# Nanobody variants against a YCII-related domain-containing protein

The target was a YCII-related domain-containing protein from Bacillales.

Target sequence: MNYIVALMKTVDKAKDNEILEEHIEYLNRQIEKGNILAKGPFTDHSGGFIIFGVKTMEEAQQIAGQDPAALNKTREFTFKEWKCSIEIDTKGIMHD

Starting nanobody (VHH), numbered sequentially along the chain: QVQLQESGGGLVQPGGSLRLSCAASGFTFDIFAMSWVRQAPGEGREWVSAISSSSIYAYYADSVKGRFTIARDNVKNTLYLLMDSLKSDDTAVYYCARYFLLKSPSNSYDIWGQGTQVTVSS

Computed backbone of the complex, before any changes:
């Protein structure tokens, strides 16, 4: 299955911490809408990763462009088309 | 034709107020984040403020926080910047810009207005 993904690189850590709660809130809303399938930070704290549920690069870019981290320029986003070996299904996921 | 048109600039004394407007046409305004960016004489462009498409999130540069307010009217397709307590350092051309992340590395603005001059002088 083809997905749009984004790598986030944190480039202003102090400002990012100020808006982190709003960033997380925004991503969680997009998950509830199905616009994002999965997201999470890297364990080395360098940034995070997003797997989008939308079908086009333009839609993914528009969703990311509303993110507090994008609006405050605290993270740089790199978008890729990703050919996943499986179909990602989030309907049965109830925690974390 | 995609277009952003700023208005409302002018000459004002220190401590004064102005309201800038940016009329958007030719695209679906209410799905894009918008920003104000300014450029003082001999300087690079400086980000001033940004607002999400729904107005839920609004952010400001430290230099204008508490004095400037960004707002939008998605019915009229218009972006606003309310500027209070203006200082000489606020003298610049003010640009309205459509926020759009490019593929890699991201560039946050793909459409710009022509700009409106704000001059703060005693």
């Amino acid at each position: 299955m083809n997905y749009i993904v984004a790598l986030m690189k944190t480039v202003d850590k102090a400002k990012d911490n100020e808006i982190l709660e709003e960033h997380i809130e925004y991503l969680n809303r997009q998950i509830e809408k199905g616009n994002i399938l999965a997201k999470g930070p890297f364990t080395d704290h360098s940034g995070g990763f997003i797997i989008f549920g939308v079908k086009t690069m333009e839609e993914a870019q528009q969703i990311a462009g509303q993110d507090p981290a994008a609006l405050n320029k605290t993270r740089e986003f790199t978008f890729k088309e990703w050919k996943c070996s499986i179909e990602i299904d989030t309907k049965g996921i109830m925690h974390d | 034709q995609v277009q952003l048109q700023e208005s409302g600039g002018g000459l004002v004394q220190p401590g004064g107020s102005l309201r800038l407007s940016c009329a958007a046409s030719g695209f679906t305004f209410d799905i894009f984040a918008m920003s104000w960016v300014r450029q003082a004489p001999g300087e690079g462009r400086e980000w001033v403020s940004a607002i999400s498409s729904s107005s839920i999130y609004a952010y400001y540069a430290d230099s204008v926080k508490g004095r400037f307010t960004i707002a939008r009217d998605n019915v009229k397709n218009t972006l606003y910047l309310l500027m209070d307590s203006l200082k000489s350092d606020d003298t610049a051309v003010y640009y309205c810009a459509r926020y759009f992340l490019l593929k890699s590395p991201s560039n946050s603005y793909d459409i710009w207005g022509q700009g409106t001059q704000v001059t703060v002088s005693s």

All structures and binding outcomes here were predicted by computation, and none was measured.

## 1. A33G

Binder Ala33, in CDR1, lightly touched target Gly65, Gln66 and Leu71. With A33G, predicted binding went down sharply, and the starting design remained the current lead. The mutant could not be placed reliably on the target, so its contacts were unknown. Removing the methyl group may have left a gap or made the loop too flexible.

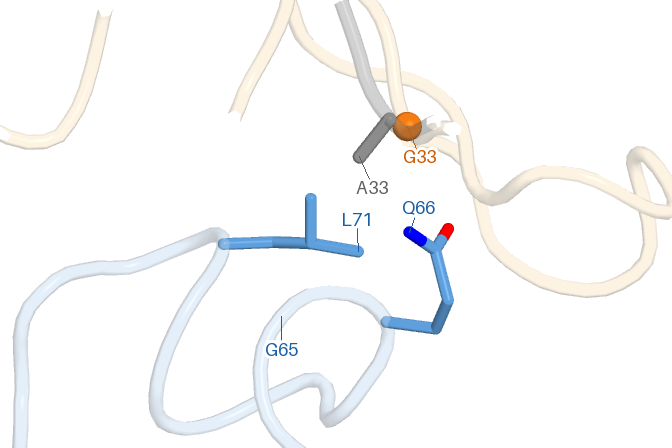
A33G beside target Gly65, Gln66 and Leu71, with the old side chain gray, the new one orange and target residues blue. Here and below, any dashes link polar atoms that lie close in one sampled model; only those that persist from model to model count as bonds in the text.

## 2. S54D and F100N

Binder Ser54, in CDR2, had no stable target contact, while Phe100, in CDR3, lay against target Glu58, Gln61 and Gln62. Relative to the current lead, the pair strengthened the predicted association, and both mutations were carried forward. Asp54 just reached target Arg29, and Asn100 grazed Gln61. A small amide may suit this polar helix surface better than a phenyl ring, although neither mutation was tested alone.

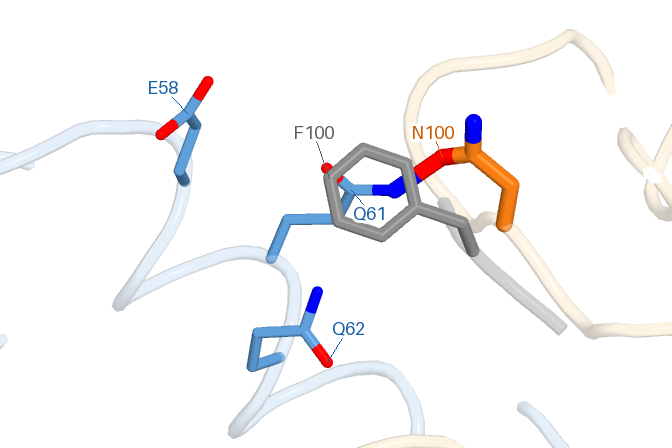
F100N beside target Glu58, Gln61 and Gln62.

## 3. F32I and D54I

Binder Phe32 rested on target Gln62, and Asp54 was marginally in contact with target Arg29. With both changed to isoleucine, the complex was predicted to form about as readily, and neither mutation was kept. Ile32 brushed target Gln62 and Gln66, while Ile54 found no steady partner. Neither the ring nor the charge appeared essential in this background.

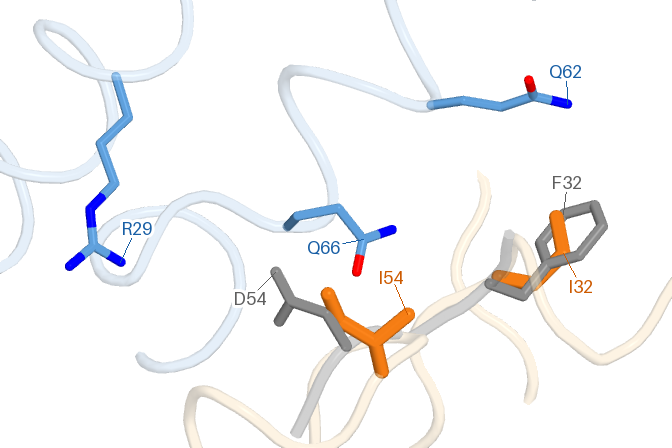
F32I and D54I with target Arg29, Gln62 and Gln66.

## 4. S52R and Y57H

In CDR2, Ser52 skimmed target Gln66 and Leu71, while Tyr57 lay across target Glu22, Tyr26 and Pro68 and hydrogen-bonded to Arg29. Modelled binding fell steeply with these mutations, so the current lead stood. Arg52 reached target Tyr26 and bonded to the Gln66 backbone, but His57 retained only a faint contact with Glu22. Crowding by arginine, lost packing at position 57, or both could have been responsible.

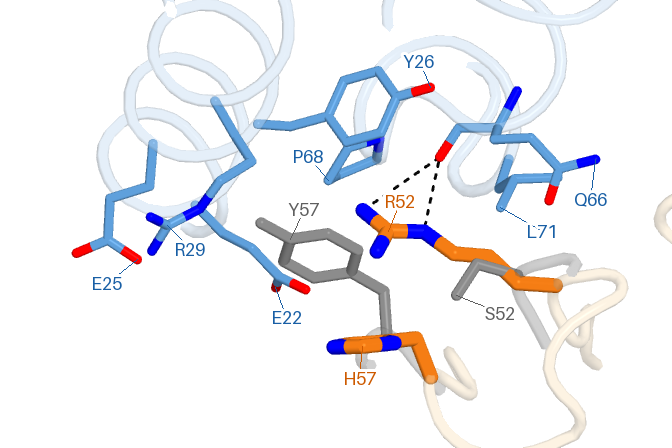
Y57H and S52R among target Glu22, Tyr26, Arg29, Gln66, Pro68 and Leu71.

## 5. S53G and Y99I

Binder Ser53 hydrogen-bonded to target Gln66 through both backbone and side chain. Tyr99, in CDR3, sat against target Gly65 and Ala70 and bonded to the Ala70 backbone. The pair greatly strengthened the computed association, and this design became the current lead.

Gly53 kept the backbone bond, and Ile99 contacted target Gly65 and Leu71. Binder Ala33, Asn100 and Leu102 also gained packing. A closer overall fit may have outweighed the lost hydrogen bonds, but the gain could not be assigned to either mutation.

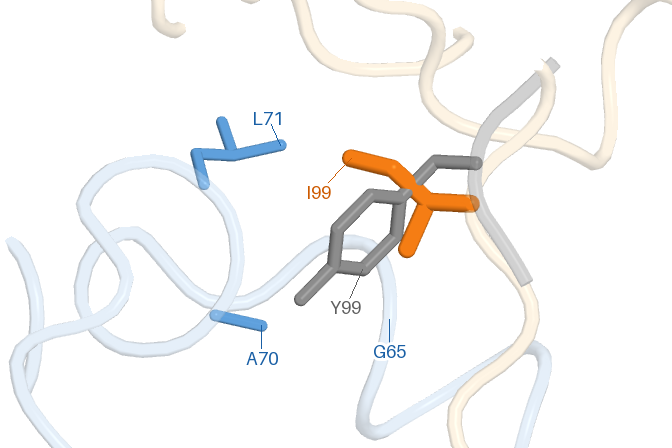
Y99I beside target Gly65, Ala70 and Leu71.

## 6. D30E

Binder Asp30, in CDR1, made only glancing contact with target Gln66. After D30E, the complex was expected to form about as readily, and the mutation was not retained. Glu30 touched Gln66 just as lightly, suggesting a peripheral position with room for either acid. A salt bridge between binder Asp54 and target Arg29 disappeared without evident cost.

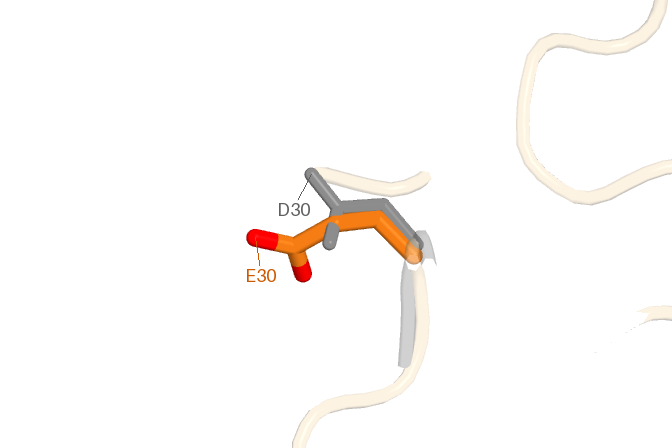
D30E, with no target residue near enough to be drawn.

## 7. L101H and L102Y

In CDR3, Leu101 nestled among target Ala64, Gly65, Ala70, Phe77 and Phe79, with a backbone hydrogen bond to Gln61. Its neighbor Leu102 contacted target Met57, Gln61 and Phe79. Predicted binding went down with the pair, and both leucines stayed. His101 packed only against Ala70, and Tyr102 only against Gln61, to which its backbone also bonded. The more polar rings probably fitted this hydrophobic patch less well.

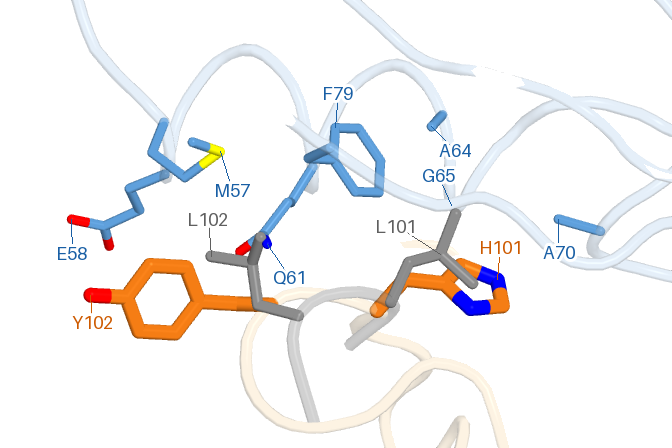
L101H and L102Y with target Met57, Gln61, Ala64, Gly65, Ala70 and Phe79.

## 8. A50L and Y57K

Binder Ala50 touched target Leu71, while Tyr57 covered target Glu22, Tyr26 and Pro68 and bonded to Arg29. Compared with the current lead, the modelled association was much weaker, and the design was dropped. The nanobody adopted a different pose, with Lys57 salt-bridged to Glu22 and Leu50 lacking a steady contact. Extra bulk at 50 or lost packing at 57 may have unsettled the original arrangement.

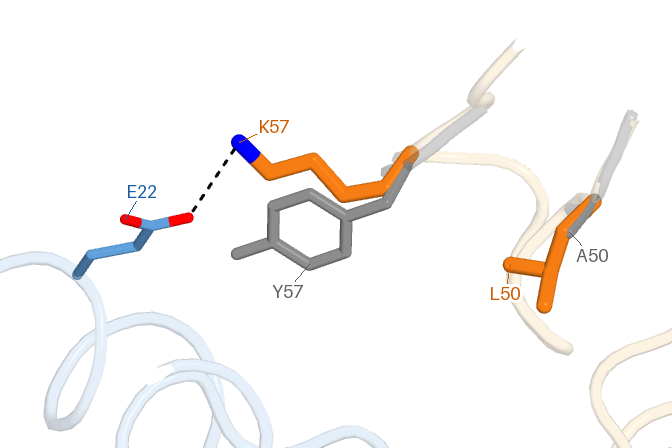
Y57K and A50L with target Glu22, the old binder superimposed on the new pose.

## 9. A33T

In the current lead, Ala33 sat against target Gln66 and Leu71. With threonine there, the complex was predicted to form about as readily, so alanine remained. Thr33 kept the Leu71 contact and hydrogen-bonded to the backbone of target Gly65, while some contacts elsewhere were lost. Together with A33G, this suggested that the position needed a small side chain but tolerated a hydroxyl.

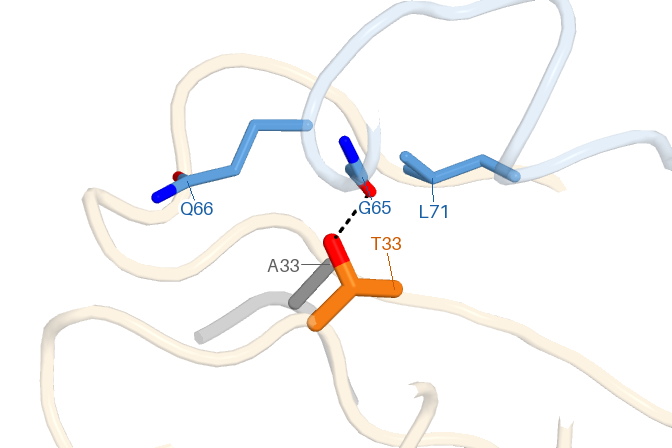
A33T beside target Gly65, Gln66 and Leu71.

## 10. Y59N and S106K

Binder Tyr59 spanned target Ile19, Glu22, Pro68, Leu71 and Asn72 and hydrogen-bonded to Glu22, whereas Ser106 only grazed target Glu76. Computed binding declined with these mutations, and neither was kept. Asn59 touched and bonded to Asn72 alone, and Lys106 formed no salt bridge with Glu76. Losing the broad aromatic contact seemed the likelier cause, though it was not isolated.

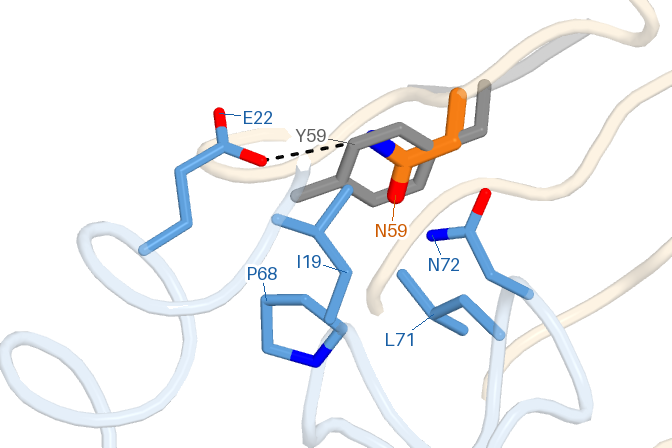
Y59N among target Ile19, Glu22, Pro68, Leu71 and Asn72.

## 11. D54Y and P105E

Binder Asp54 formed a salt bridge with target Arg29, and Pro105, in CDR3, leaned on target Glu76. The pair weakened the predicted association, leaving the current lead in place. Neither new residue held a steady contact, and binder Leu102 lost its packing against target Met57 and Phe79. Since Asp54 had been replaceable in design 3, a looser CDR3 or repulsion between Glu105 and Glu76 was a plausible cause.

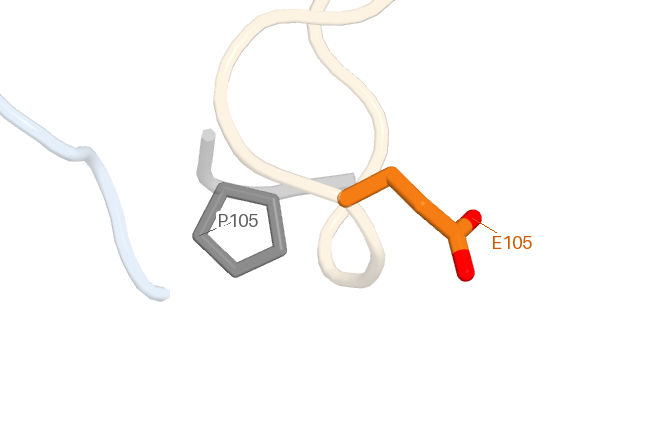
P105E, with the old binder overlaid on the new pose and no target residue close enough to draw.

## 12. A50L and N100L

Binder Ala50 lay against target Leu71, and Asn100 against target Gln61. With leucine at both positions, the complex was expected to form far less readily, and the design was set aside. Leu50 still met Leu71, but Leu100 had no stable partner, and binder Tyr59 lost its packing against target Pro68. Both designs containing A50L fared much worse, hinting at limited room there, although each carried a second mutation.

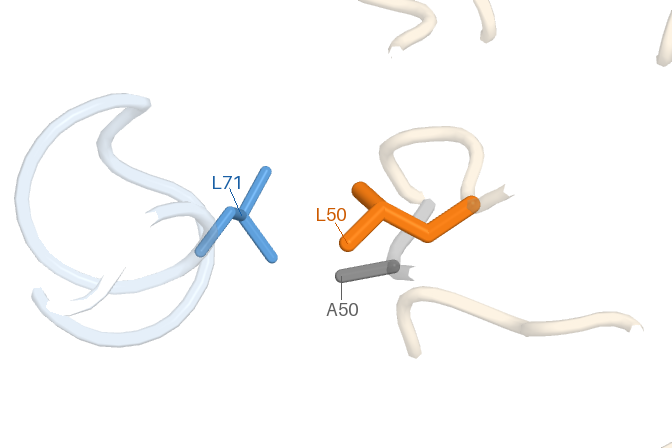
A50L beside target Leu71.

## 13. L101W

Binder Leu101 occupied the patch formed by target Ala64, Gly65, Ala70, Phe77 and Phe79. Predicted binding dropped sharply with L101W, and leucine was retained. Trp101 rested only on target Gln61, while binder Leu102 shifted onto Ala64, Gly65 and Ala70. The indole was probably too large for the site, forcing the loop to rearrange.

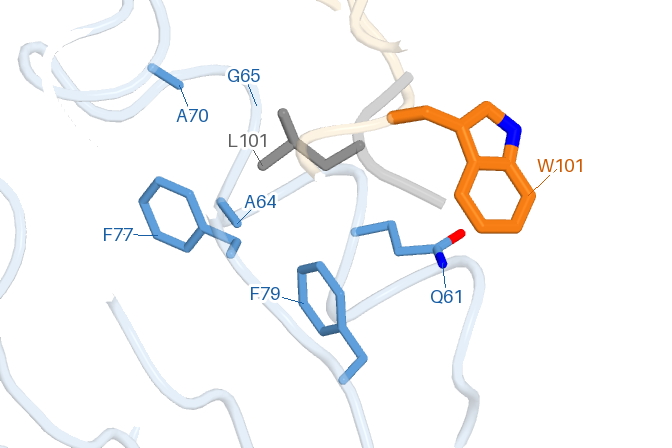
L101W with target Gln61, Ala64, Gly65, Ala70, Phe77 and Phe79.

## 14. Y57L

Binder Tyr57 contacted target Glu22, Tyr26 and Pro68 and hydrogen-bonded to Arg29. Relative to the current lead, Y57L strengthened the modelled association, and it was carried forward. Leu57 settled against target Pro68 and Leu71. A compact aliphatic side chain apparently suited these nonpolar residues well enough to outweigh losing both the tyrosine's hydrogen bond and binder Asp54's salt bridge to Arg29.

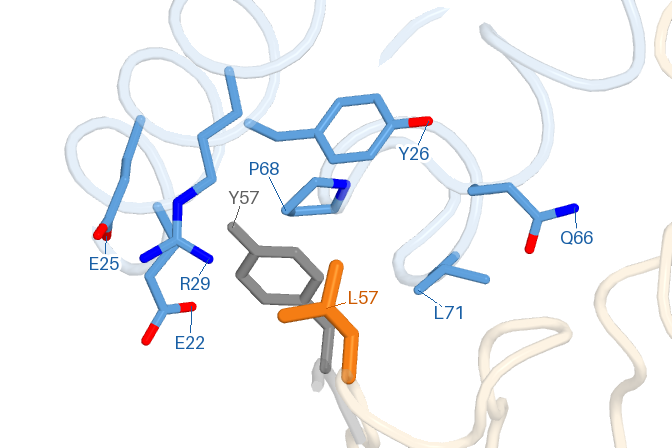
Y57L among target Glu22, Tyr26, Arg29, Pro68 and Leu71.

## 15. F32H and L101S

Binder Phe32 now only skimmed target Gln61 and Gln66, while Leu101 still filled the hydrophobic site beside target Phe77 and Phe79. After both mutations, the complex was predicted to form much less readily, and neither was adopted. His32 remained peripheral, and Ser101 traded the leucine's packing for a hydrogen bond to the backbone of target Gly65. Serine was probably too small and polar, though F32H may have contributed.

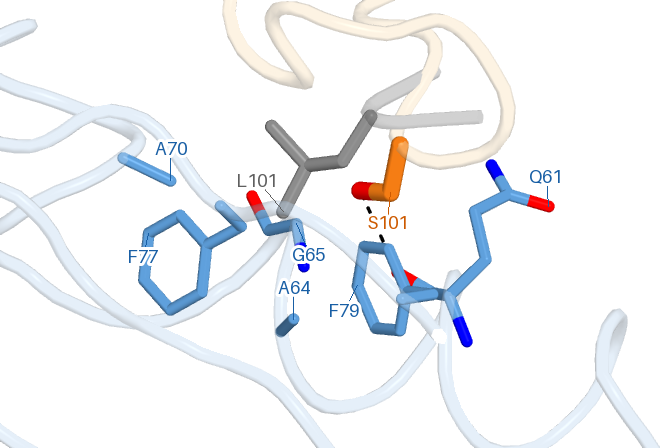
L101S with target Gln61, Ala64, Gly65, Ala70, Phe77 and Phe79.

## 16. L57K and Y109L

Binder Leu57 rested on target Pro68 and Leu71, and Tyr109, in CDR3, lay along target Lys73. Computed binding fell steeply with the pair, so the current lead was unchanged. Lys57 again formed a salt bridge with target Glu22, while Leu109 made no lasting contact. As in design 8, the charge pair seemed unable to replace lost packing, but each mutation's share was unknown.

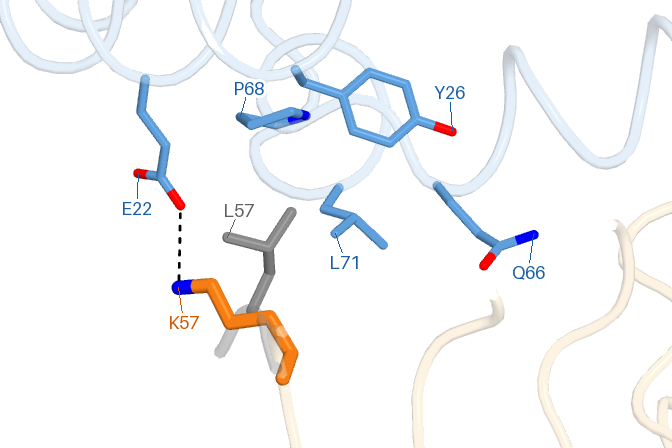
L57K among target Glu22, Tyr26, Gln66, Pro68 and Leu71.

## 17. L101Y and Y109W

Binder Leu101 contacted target Ala64, Gly65, Ala70, Phe77 and Phe79, and Tyr109 contacted target Lys73. These mutations greatly weakened the predicted association and were discarded. Both new rings preserved the old contacts, but binder Asn100 lost its packing against target Gln61, as did Leu102 against target Met57 and Phe79. The added bulk may have displaced neighboring parts of CDR3.

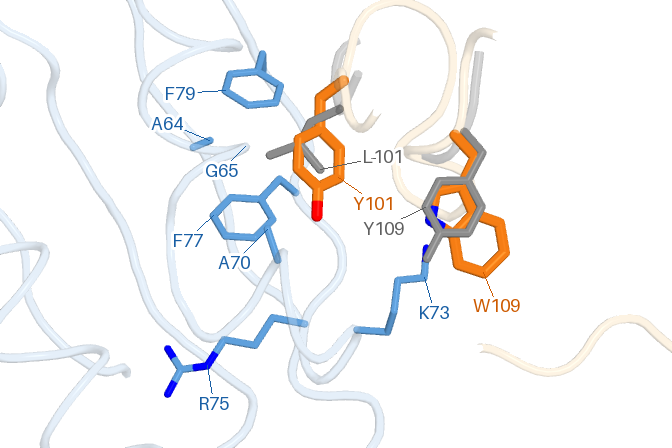
L101Y and Y109W with target Ala64, Gly65, Ala70, Lys73, Phe77 and Phe79.

## 18. L101Y

Binder Leu101, seated in the same hydrophobic patch, was changed to tyrosine with Tyr109 left intact. The complex was again expected to form far less readily than with the current lead, which stayed. Tyr101 reached all the leucine's partners, yet binder Asn100 and Leu102 suffered the same losses as in design 17. L101Y alone was therefore enough for a large predicted penalty, probably because the ring fitted only at its neighbors' expense.

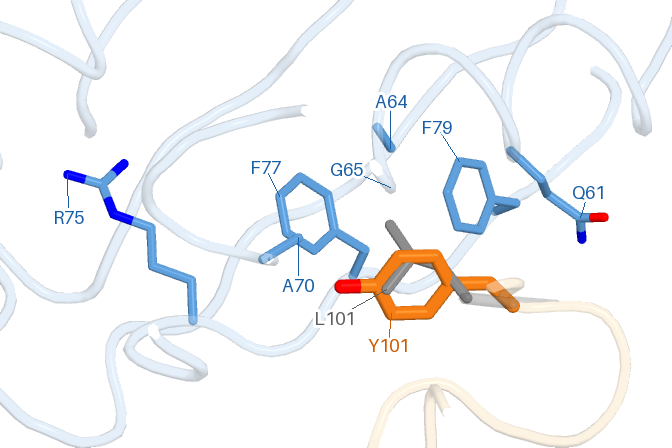
L101Y with target Gln61, Ala64, Gly65, Ala70, Arg75, Phe77 and Phe79.

## 19. I31Y

Binder Ile31, in CDR1, touched target Gln62 and made a backbone hydrogen bond to Gln66. Predicted binding stayed about level with I31Y, and the mutation was not kept. Tyr31 preserved both interactions and added a hydrogen bond to Gln62. That bond may have offered little over the ones both groups could make with water.

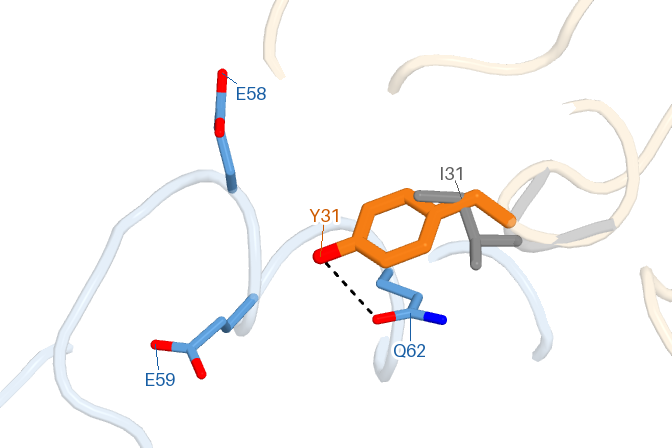
I31Y beside target Glu58, Glu59 and Gln62.

## The best design and what the target wants

Design 14 was the best overall, carrying S53G, S54D, Y57L, Y99I and F100N. Its predicted binding was far better than that of the start, and its interface was modelled with confidence.

Final sequence: QVQLQESGGGLVQPGGSLRLSCAASGFTFDIFAMSWVRQAPGEGREWVSAISGDSILAYYADSVKGRFTIARDNVKNTLYLLMDSLKSDDTAVYYCARINLLKSPSNSYDIWGQGTQVTVSS

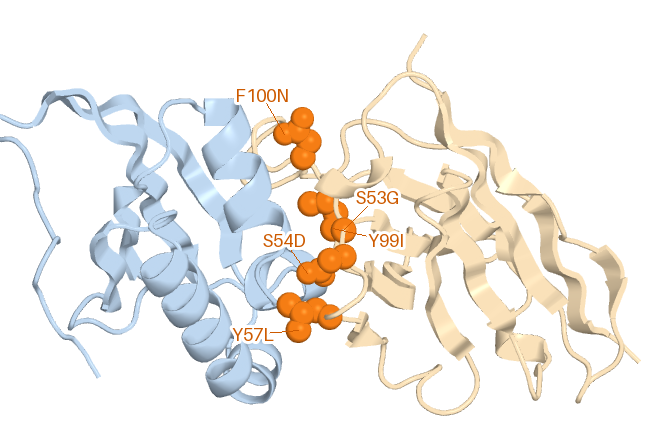
The whole final complex, with the target pale blue, the binder pale orange and side chains that differ from the start as orange spheres.

The predictions favored close nonpolar packing in two areas. In the first, binder Leu101 fitted among target Ala64, Gly65, Ala70, Phe77 and Phe79, with Leu102 alongside on target Met57 and Phe79. In the second, binder Ala50, Leu57, Tyr59 and Ile99 gathered around target Pro68 and Leu71. The preferred designs had medium aliphatic side chains at 57, 99, 101 and 102, a broad aromatic one at 59 and small ones at 33 and 50. Backbone hydrogen bonds from binder positions 31 and 53 held target Gln66, while Asn100 met target Gln61 and Tyr109 met target Lys73. Of these preferences, only those at 33, 57 and 101 were supported by single mutations.

The predictions argued against large aromatics at binder position 101 and glycine at 33. With less certainty, because the mutations came in pairs, they also disfavored polar residues at 101, lysine or histidine at 57, asparagine at 59 and added bulk at 50 or 52. Designs that gained a hydrogen bond or salt bridge while giving up packing in either nonpolar area were predicted to bind less well.